# Fitting a nanobody to a Deinococcus acetyltransferase-like protein

The target was a small acetyltransferase-like protein from Deinococcus. The binding site lay toward the C-terminal end of the modelled chain, where a short strand leads into a helical stretch and a brief tail.

Target sequence: MTGDLQVRNDAAQSRYELTQGGEVLGYAEYEAQGDTLDFTHTQVSEEHQGEGLGERLVRGALDDVRAQGQKVIASCPFVGSFIRKHAEYGDLLA

Starting nanobody: QVQLQESGGGLVQAGGSLRLSCAASGSTDGIGWMGWYRQAPGKQRELVAVINDEGIKYADSVKGRFTISRDNAKNTVYLQMDSLRPEDTAVYYCNAIQFGYLPKAYWGQGTQVTVSS

The predicted pose of the binder on its target:
Amino acid sequence: MTGDLQVRNDAAQSRYELTQGGEVLGYAEYEAQGDTLDFTHTQVSEEHQGEGLGERLVRGALDDVRAQGQKVIASCPFVGSFIRKHAEYGDLLA
Amino acid sequence: QVQLQESGGGLVQAGGSLRLSCAASGSTDGIGWMGWYRQAPGKQRELVAVINDEGIKYADSVKGRFTISRDNAKNTVYLQMDSLRPEDTAVYYCNAIQFGYLPKAYWGQGTQVTVSS
């Protein structure tokens, strides 16, 4: 089941989504500001809390941000805490 | 505001050693991570080493050759670079992440390291 988890950028909704079999299990909303994404809200469904899906979601999102040459503002405390734990993403902070 | 000042770069022959220093000054409360990135001509800036109170992380390409350390009393981080190779040639940048309400990254001006073959 966890082998088909995917993180994708839904730019029309300004959010990264964690999906499994077409179901959205969580999302990380952002506000785009030029080449910088301000992550404002992170949500994982209650059914899946405690399964590390929030970390999987944020990691996938930040990996994509790096691939796109973009920067991050971590207004969402979950994203800020993730960066605190995973210092290799600190270079993305605007 | 946090200001970062690097020192210790220079020209060295392959197999040699250099020690980089980076001193943080200004409003340094809340600095959680400090470390080093490098950028070679035509390449993206890449992680070299980072340190906080809980641990150290190195890029695979420098493990066993580079050692990061920190003097908390002086808000200074060091990078001991041994067994240098021509591919280590780059501008080395000090980086600090300050954690408060909104995490912020700070960067030094960079110091050139050139390793001749």
């Amino acid at each position: 089941m966890t082998g088909d988890l995917q993180v994708r950028n839904d730019a029309a909704q300004s959010r990264y989504e964690l999906t499994q079999g077409g179901e959205v299990l969580g999302y990380a909303e952002y506000e785009a500001q030029g080449d910088t994404l301000d992550f404002t809200h992170t949500q994982v469904s209650e059914e899946h809390q405690g399964e590390g899906l929030g970390e999987r979601l944020v990691r996938g999102a930040l990996d994509d941000v790096r691939a796109q040459g973009q920067k991050v503002i971590a207004s969402c405390p979950f994203v800020g805490s993730f960066i605190r734990k995973h210092a290799e993403y600190g270079d993305l902070l605007a | 505001q946090v200001q970062l000042q690097e020192s210790g770069g220079g020209l060295v022959q392959a197999g040699g050693s250099l020690r980089l220093s980076c001193a943080a000054s200004g409003s340094t409360d809340g600095i959680g991570w400090m470390g080093w990135y490098r950028q070679a001509p035509g390449k993206q800036r890449e992680l070299v080493a980072v340190i906080n109170d809980e641990g150290i992380k190195y890029a695979d390409s420098v493990k066993g050759r580079f050692t990061i350390s920190r003097d908390n009393a002086k808000n200074t981080v060091y990078l001991q670079m041994d067994s240098l190779r021509p591919e280590d040639t780059a501008v080395y940048y000090c980086n600090a992440i300050q954690f408060g309400y909104l995490p912020k990254a700070y960067w030094g001006q960079g110091t050139q390291v050139t390793v001749s073959s």

Residues are numbered sequentially along each chain, without an antibody numbering scheme. All structures and binding outcomes here were computed, and none was checked by experiment. Each design was made by mutating the current lead, which at first was the starting nanobody.

## CDR3 across the target's strand and helices

The first design carried F99R, in the nanobody's CDR3 loop. The original phenylalanine rested against I83 and R84 on a target helix. The result was a large predicted loss, and the complex could not be modelled reliably. Arginine probably suited this spot poorly because it replaced a hydrophobic ring with a positive charge beside the target's own arginine.

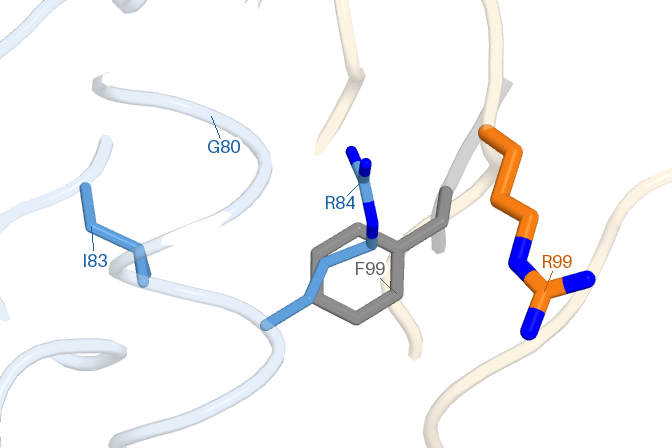
F99R beside target G80, I83 and R84, with the old side chain in gray, the new one in orange and target residues in blue. Here and below, any dashes link polar atoms that lie close in one sampled model; the discussion ignores those that don't recur across predictions.

Next came I97V+F99E+K104R, all in CDR3. I97 had lain against target G90 and L93, F99 against I83 and R84, and K104 had only grazed L93. This design was predicted to bind far worse. With no dependable placement on the target, the cause was unclear, though trading the ring at 99 for a charge was a reasonable suspect.

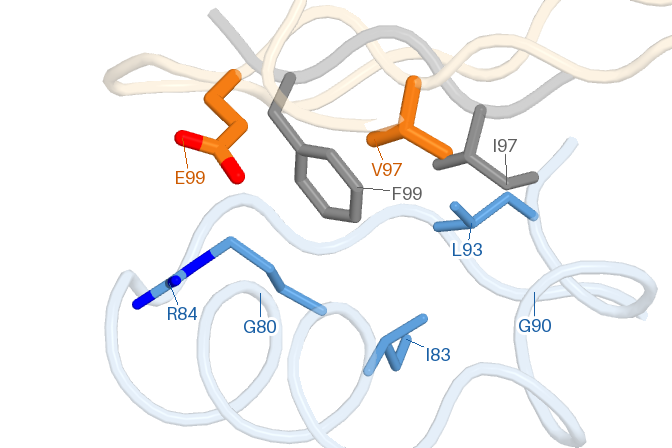
F99E and I97V with target G80, I83, R84, G90 and L93.

K104Y changed only the lysine that skimmed L93 in the target's tail. It brought a predicted loss. The tyrosine made just glancing contact with target L93 and A94. Elsewhere, binder V50 settled against target A87, while W33 in CDR1 lost its hydrogen bond to the backbone of target R84. The bulky ring may have shifted the nanobody enough to break that bond.

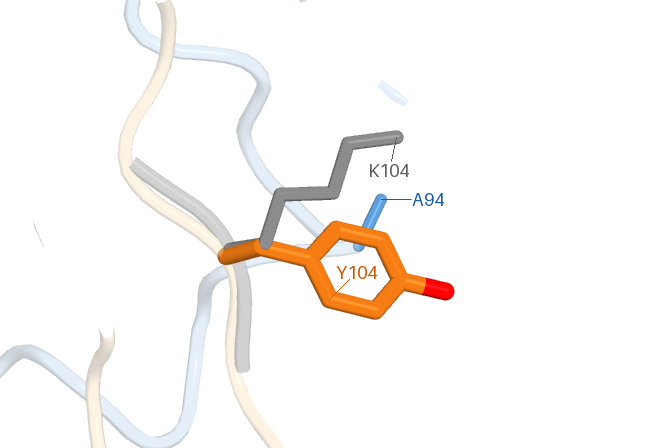
K104Y near target A94.

L102V shortened a CDR3 leucine that leaned on I73 in the target's strand and S75 just beyond it. Predicted binding was essentially unchanged, and the current lead kept its leucine. Valine only brushed target I73, A74 and S75, which suggested that a smaller aliphatic side chain could sit here at little cost.

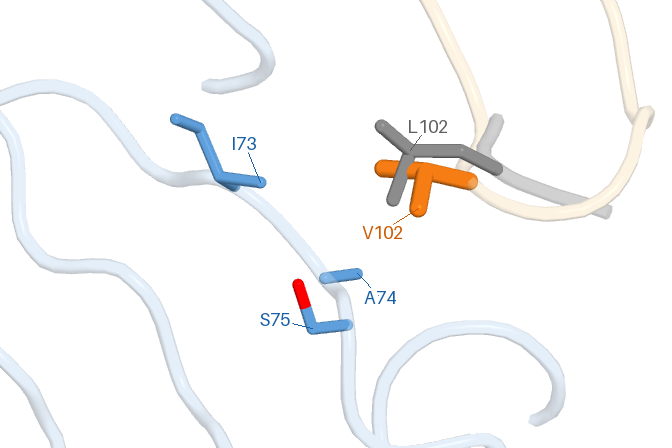
L102V alongside target I73, A74 and S75.

K57Q+F99L+L102K spanned two loops. K57, in CDR2, had formed a salt bridge with target E88, while F99 covered target I83 and R84 and L102 met target I73 and S75. The combination was predicted to bind worse, and its bound arrangement was uncertain. Removing a charge pair and altering two hydrophobic contacts could each have contributed.

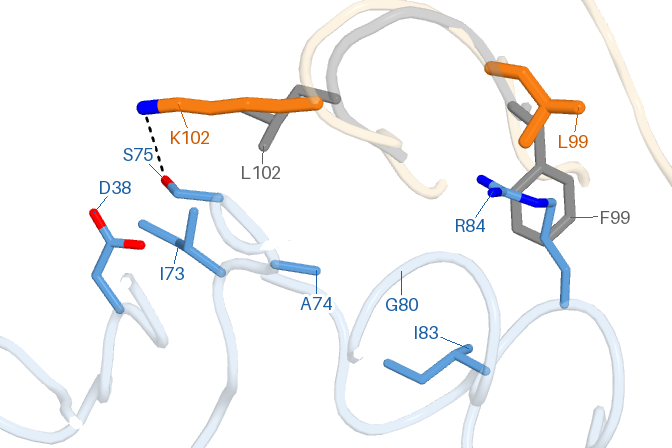
L102K and F99L with target residues including I73, S75, I83 and R84.

## CDR2 opposite target A87

V50L lengthened a CDR2 valine that only just reached A87, in the target's helical stretch. It gave a predicted gain and became the current lead, so later designs all carried L50. The leucine sat snugly against A87. Because alanine offers only a methyl group, the extra reach probably closed a gap between two nonpolar surfaces.

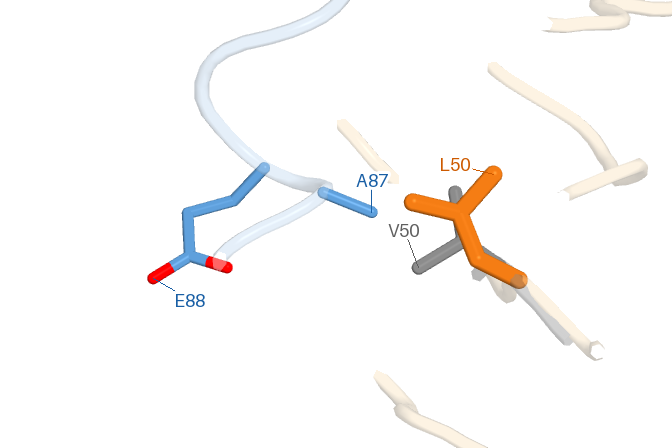
V50L facing target A87 and E88.

## CDR3 from F99 to A105

L102F put an aromatic ring in place of the leucine lying against target I73 and S75. A large predicted loss followed. The phenylalanine made only faint contact with target I73 and A74, and neighboring binder P103 picked up a contact with target G80. Since the smaller valine had been tolerated, the ring was probably too bulky and displaced the loop.

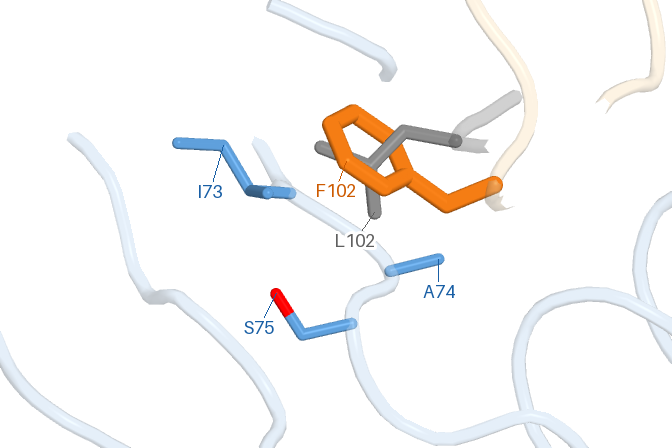
L102F alongside target I73, A74 and S75.

P103T replaced the proline that nestled against A74 in the target's strand and L93 in its tail. The design was predicted to bind far worse. Threonine no longer engaged target A74 and merely skimmed G80 and L93. Proline supplies a nonpolar ring and also restricts the backbone, so both packing and loop shape may have suffered.

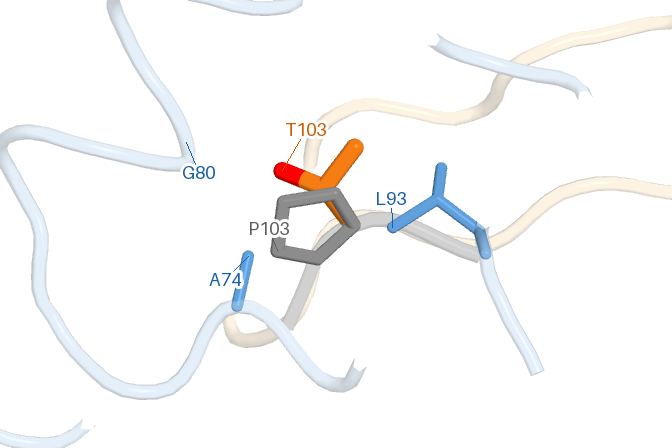
P103T among target A74, G80 and L93.

F99L was then tried alone, changing the ring that covered target I83 and R84. This was a predicted loss. Leucine stayed against R84 and made a backbone hydrogen bond with it, but let go of I83. The new bond apparently did not compensate, suggesting that the position needed breadth as well as hydrophobicity.

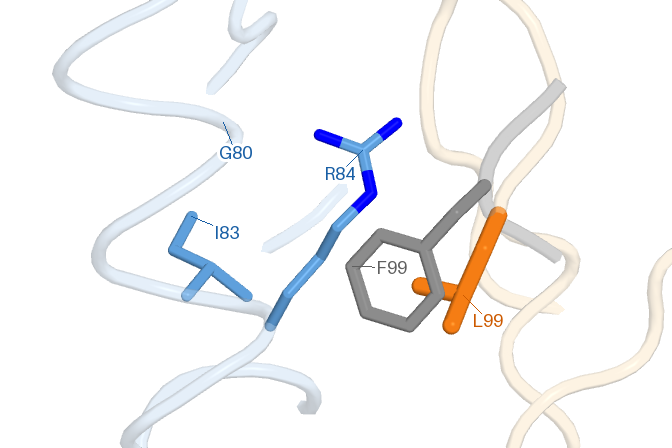
F99L beside target G80, I83 and R84.

In F99L+P103I+K104R, the mutations fell on the phenylalanine at target I83 and R84, the proline at target A74 and L93, and the lysine at the edge of L93. The predicted loss was large, and no trustworthy complex emerged. F99L had already been costly alone, and removing the proline may have added to the damage even though isoleucine is hydrophobic.

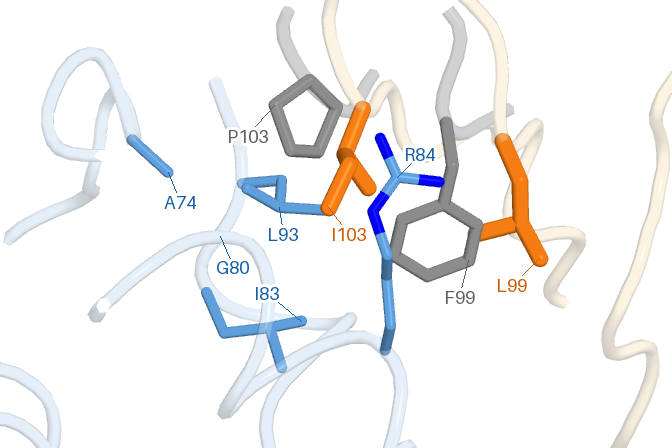
P103I and F99L with target A74, G80, I83, R84 and L93.

F99D+P103K+A105Y changed the same phenylalanine and proline, along with a CDR3 alanine that touched target L93. It was predicted to bind far worse than the current lead. The nanobody's position was too uncertain to assign new contacts. Putting charges at two nonpolar contact points was a plausible cause, while the tyrosine's effect could not be separated out.

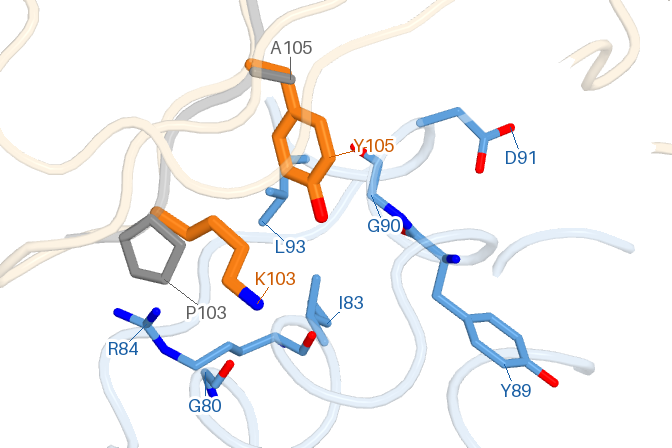
A105Y and P103K, with the variant overlaid on the earlier design's pose, near target residues including G80, I83, D91 and L93.

## The target's tail and the CDR2 edge

G30N+G55E+A105Q placed one mutation in each CDR. Neither glycine had been in consistent contact with the target, while A105 rested on target L93. This design was predicted to bind better, and all three mutations passed into the current lead.

Q105 lay against target D91 and L93 and hydrogen-bonded to the backbone of both. E55 lightly touched target K85, and N30 still made no lasting contact. Meanwhile, binder I97 lost its contact with target G90, as did framework W107 with target D91. Glutamine's amide is well suited to exposed backbone and offered the likeliest explanation, perhaps helped by attraction between E55 and target K85, but none of the three mutations was tested alone.

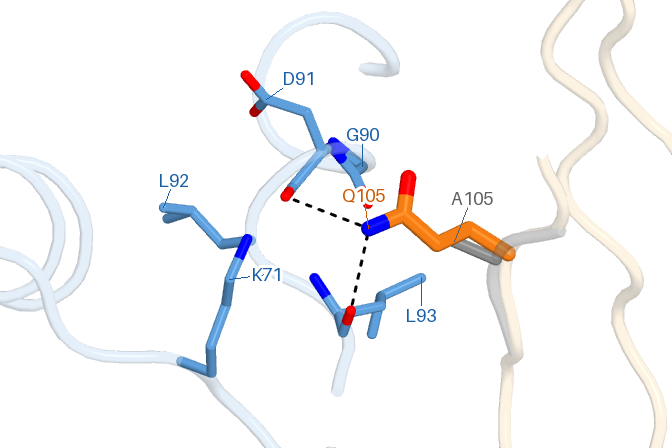
A105Q with target K71, G90, D91, L92 and L93.

Y58L replaced a CDR2 tyrosine that had no regular partner on the target. The outcome was a predicted gain, making this design the current lead. Leucine did not engage the target either, but framework L47 now met target E88, and binder K57 gained contact with target A87. The effect was presumably indirect, perhaps a small adjustment in how the neighboring surface was seated.

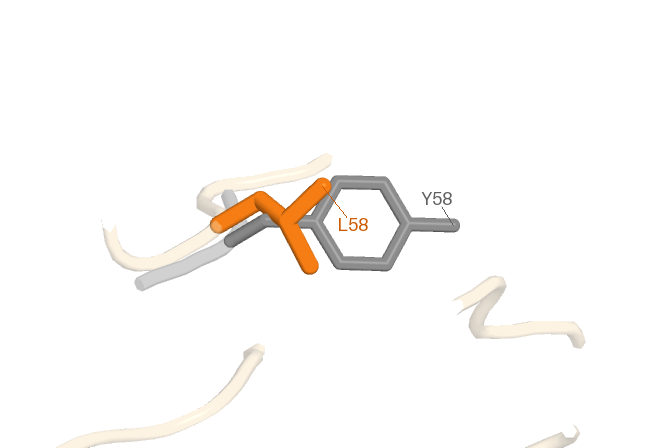
Y58L, with no target residue close enough to be drawn.

K57R exchanged one positive side chain for another, at a lysine that lay along target H86 and A87 and paired with E88. The nanobody was predicted to bind worse. Arginine kept the salt bridge and added a hydrogen bond to the backbone of target K85, but gave up the packing along H86 and A87. Binder L47 also lost touch with target E88. Lysine's slimmer shape seemed to matter in addition to its charge.

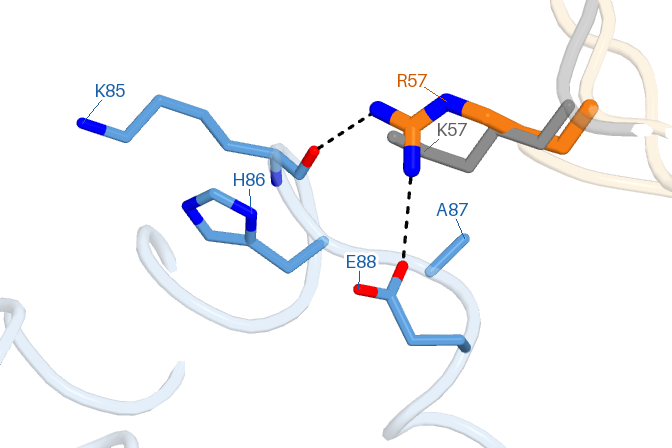
K57R facing target K85, H86, A87 and E88.

## CDR3 along the helical face

I97T introduced a hydroxyl at the CDR3 isoleucine, which in the current lead sat against target A87. It produced a large predicted loss. Threonine made only marginal contact with target G90 and L93, and binder L47 again parted from target E88. A smaller, more polar side chain probably left this part of the interface underfilled.

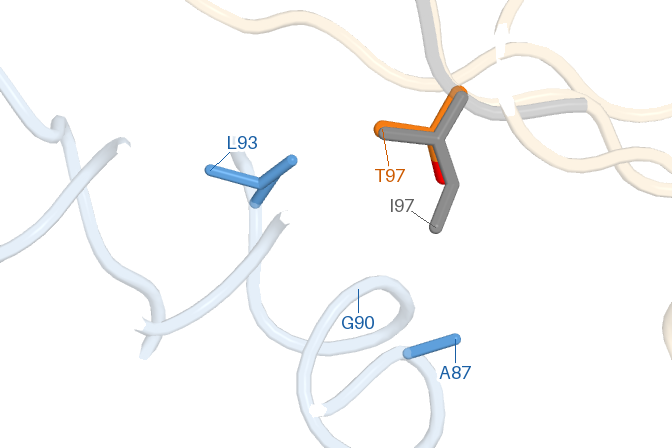
I97T near target A87, G90 and L93.

F99E, previously part of a combination, now stood alone in place of the ring spanning target I83 and R84. It was predicted to bind far worse. Glutamate still lay against R84, but formed no salt bridge with it and lost I83. As with leucine, the missing hydrophobic contact was a likely cause, here perhaps compounded by the cost of partly burying a charge.

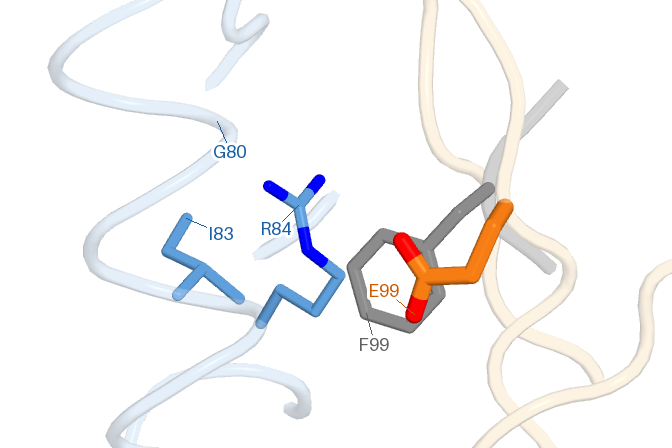
F99E beside target G80, I83 and R84.

I97L+L102T+P103T altered the isoleucine at target A87, the leucine at target I73 and S75, and the proline at target A74 and L93. Together they gave a predicted loss. L97 reached target A87 and G90, T103 held on to L93 alone, and T102 had no stable contact. Binder K57 also slipped off target A87. Thinner coverage of the strand probably contributed. The loss was milder than for P103T alone, but the two designs came from different leads, so the difference could not be credited to any one mutation.

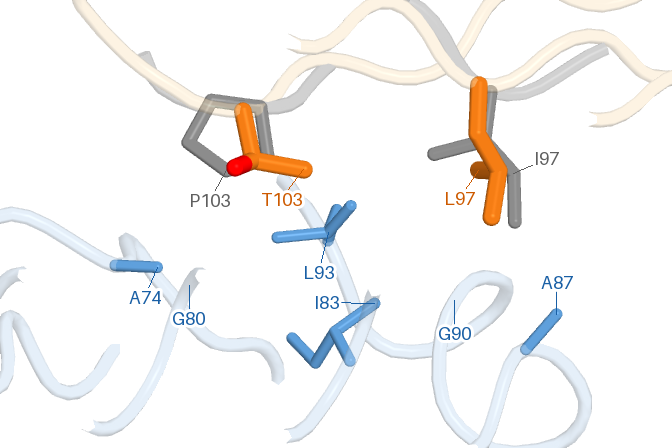
I97L and P103T with target A74, G80, I83, A87, G90 and L93.

## The whole interface

The best design overall was the one that added Y58L, carrying G30N+V50L+G55E+Y58L+A105Q in total. It was predicted to bind far better than the starting nanobody, and its interface was modelled with confidence.

Final nanobody: QVQLQESGGGLVQAGGSLRLSCAASGSTDNIGWMGWYRQAPGKQRELVALINDEEIKLADSVKGRFTISRDNAKNTVYLQMDSLRPEDTAVYYCNAIQFGYLPKQYWGQGTQVTVSS

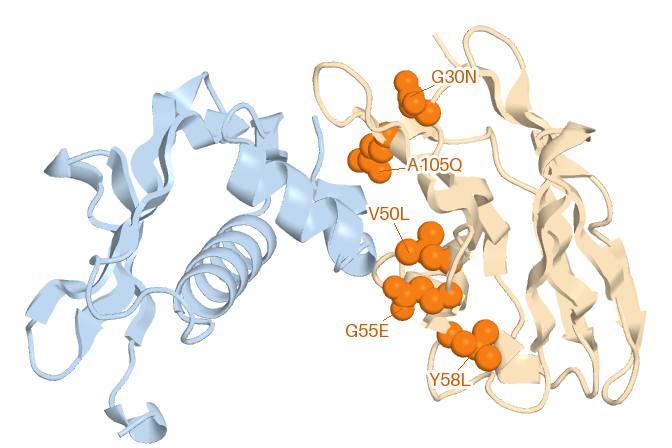
The final complex, with the target in pale blue, the binder in pale orange and side chains that differ from the start as orange spheres.

The predictions favored a hydrophobic CDR3 with closely matched shapes. That meant phenylalanine at 99 across target I83 and R84, proline at 103 against target A74 and L93, and a sizable nonpolar residue such as isoleucine at 97. At 102, beside the target's strand, leucine or valine served about equally well.

Around that core, they favored leucine at 50 to reach target A87 and lysine at 57 to pair with target E88. Leucine at 58 appeared to help indirectly. Glutamine at 105 bonded to the backbone of target D91 and L93, though its predicted gain was shared with G30N and G55E. The final model also had W33 bonded to the backbone of target R84, L47 against target E88, and Y37 and W107 against target D91, but those binder positions were never varied.

The changes to avoid, by these predictions, were a charge or a smaller side chain at 99, threonine at 97, an aromatic ring at 102 or 104, arginine at 57 and loss of the proline at 103. A new hydrogen bond did not make up for lost packing at either 57 or 99, so the favored binder kept its close nonpolar fit and added polar contacts around it.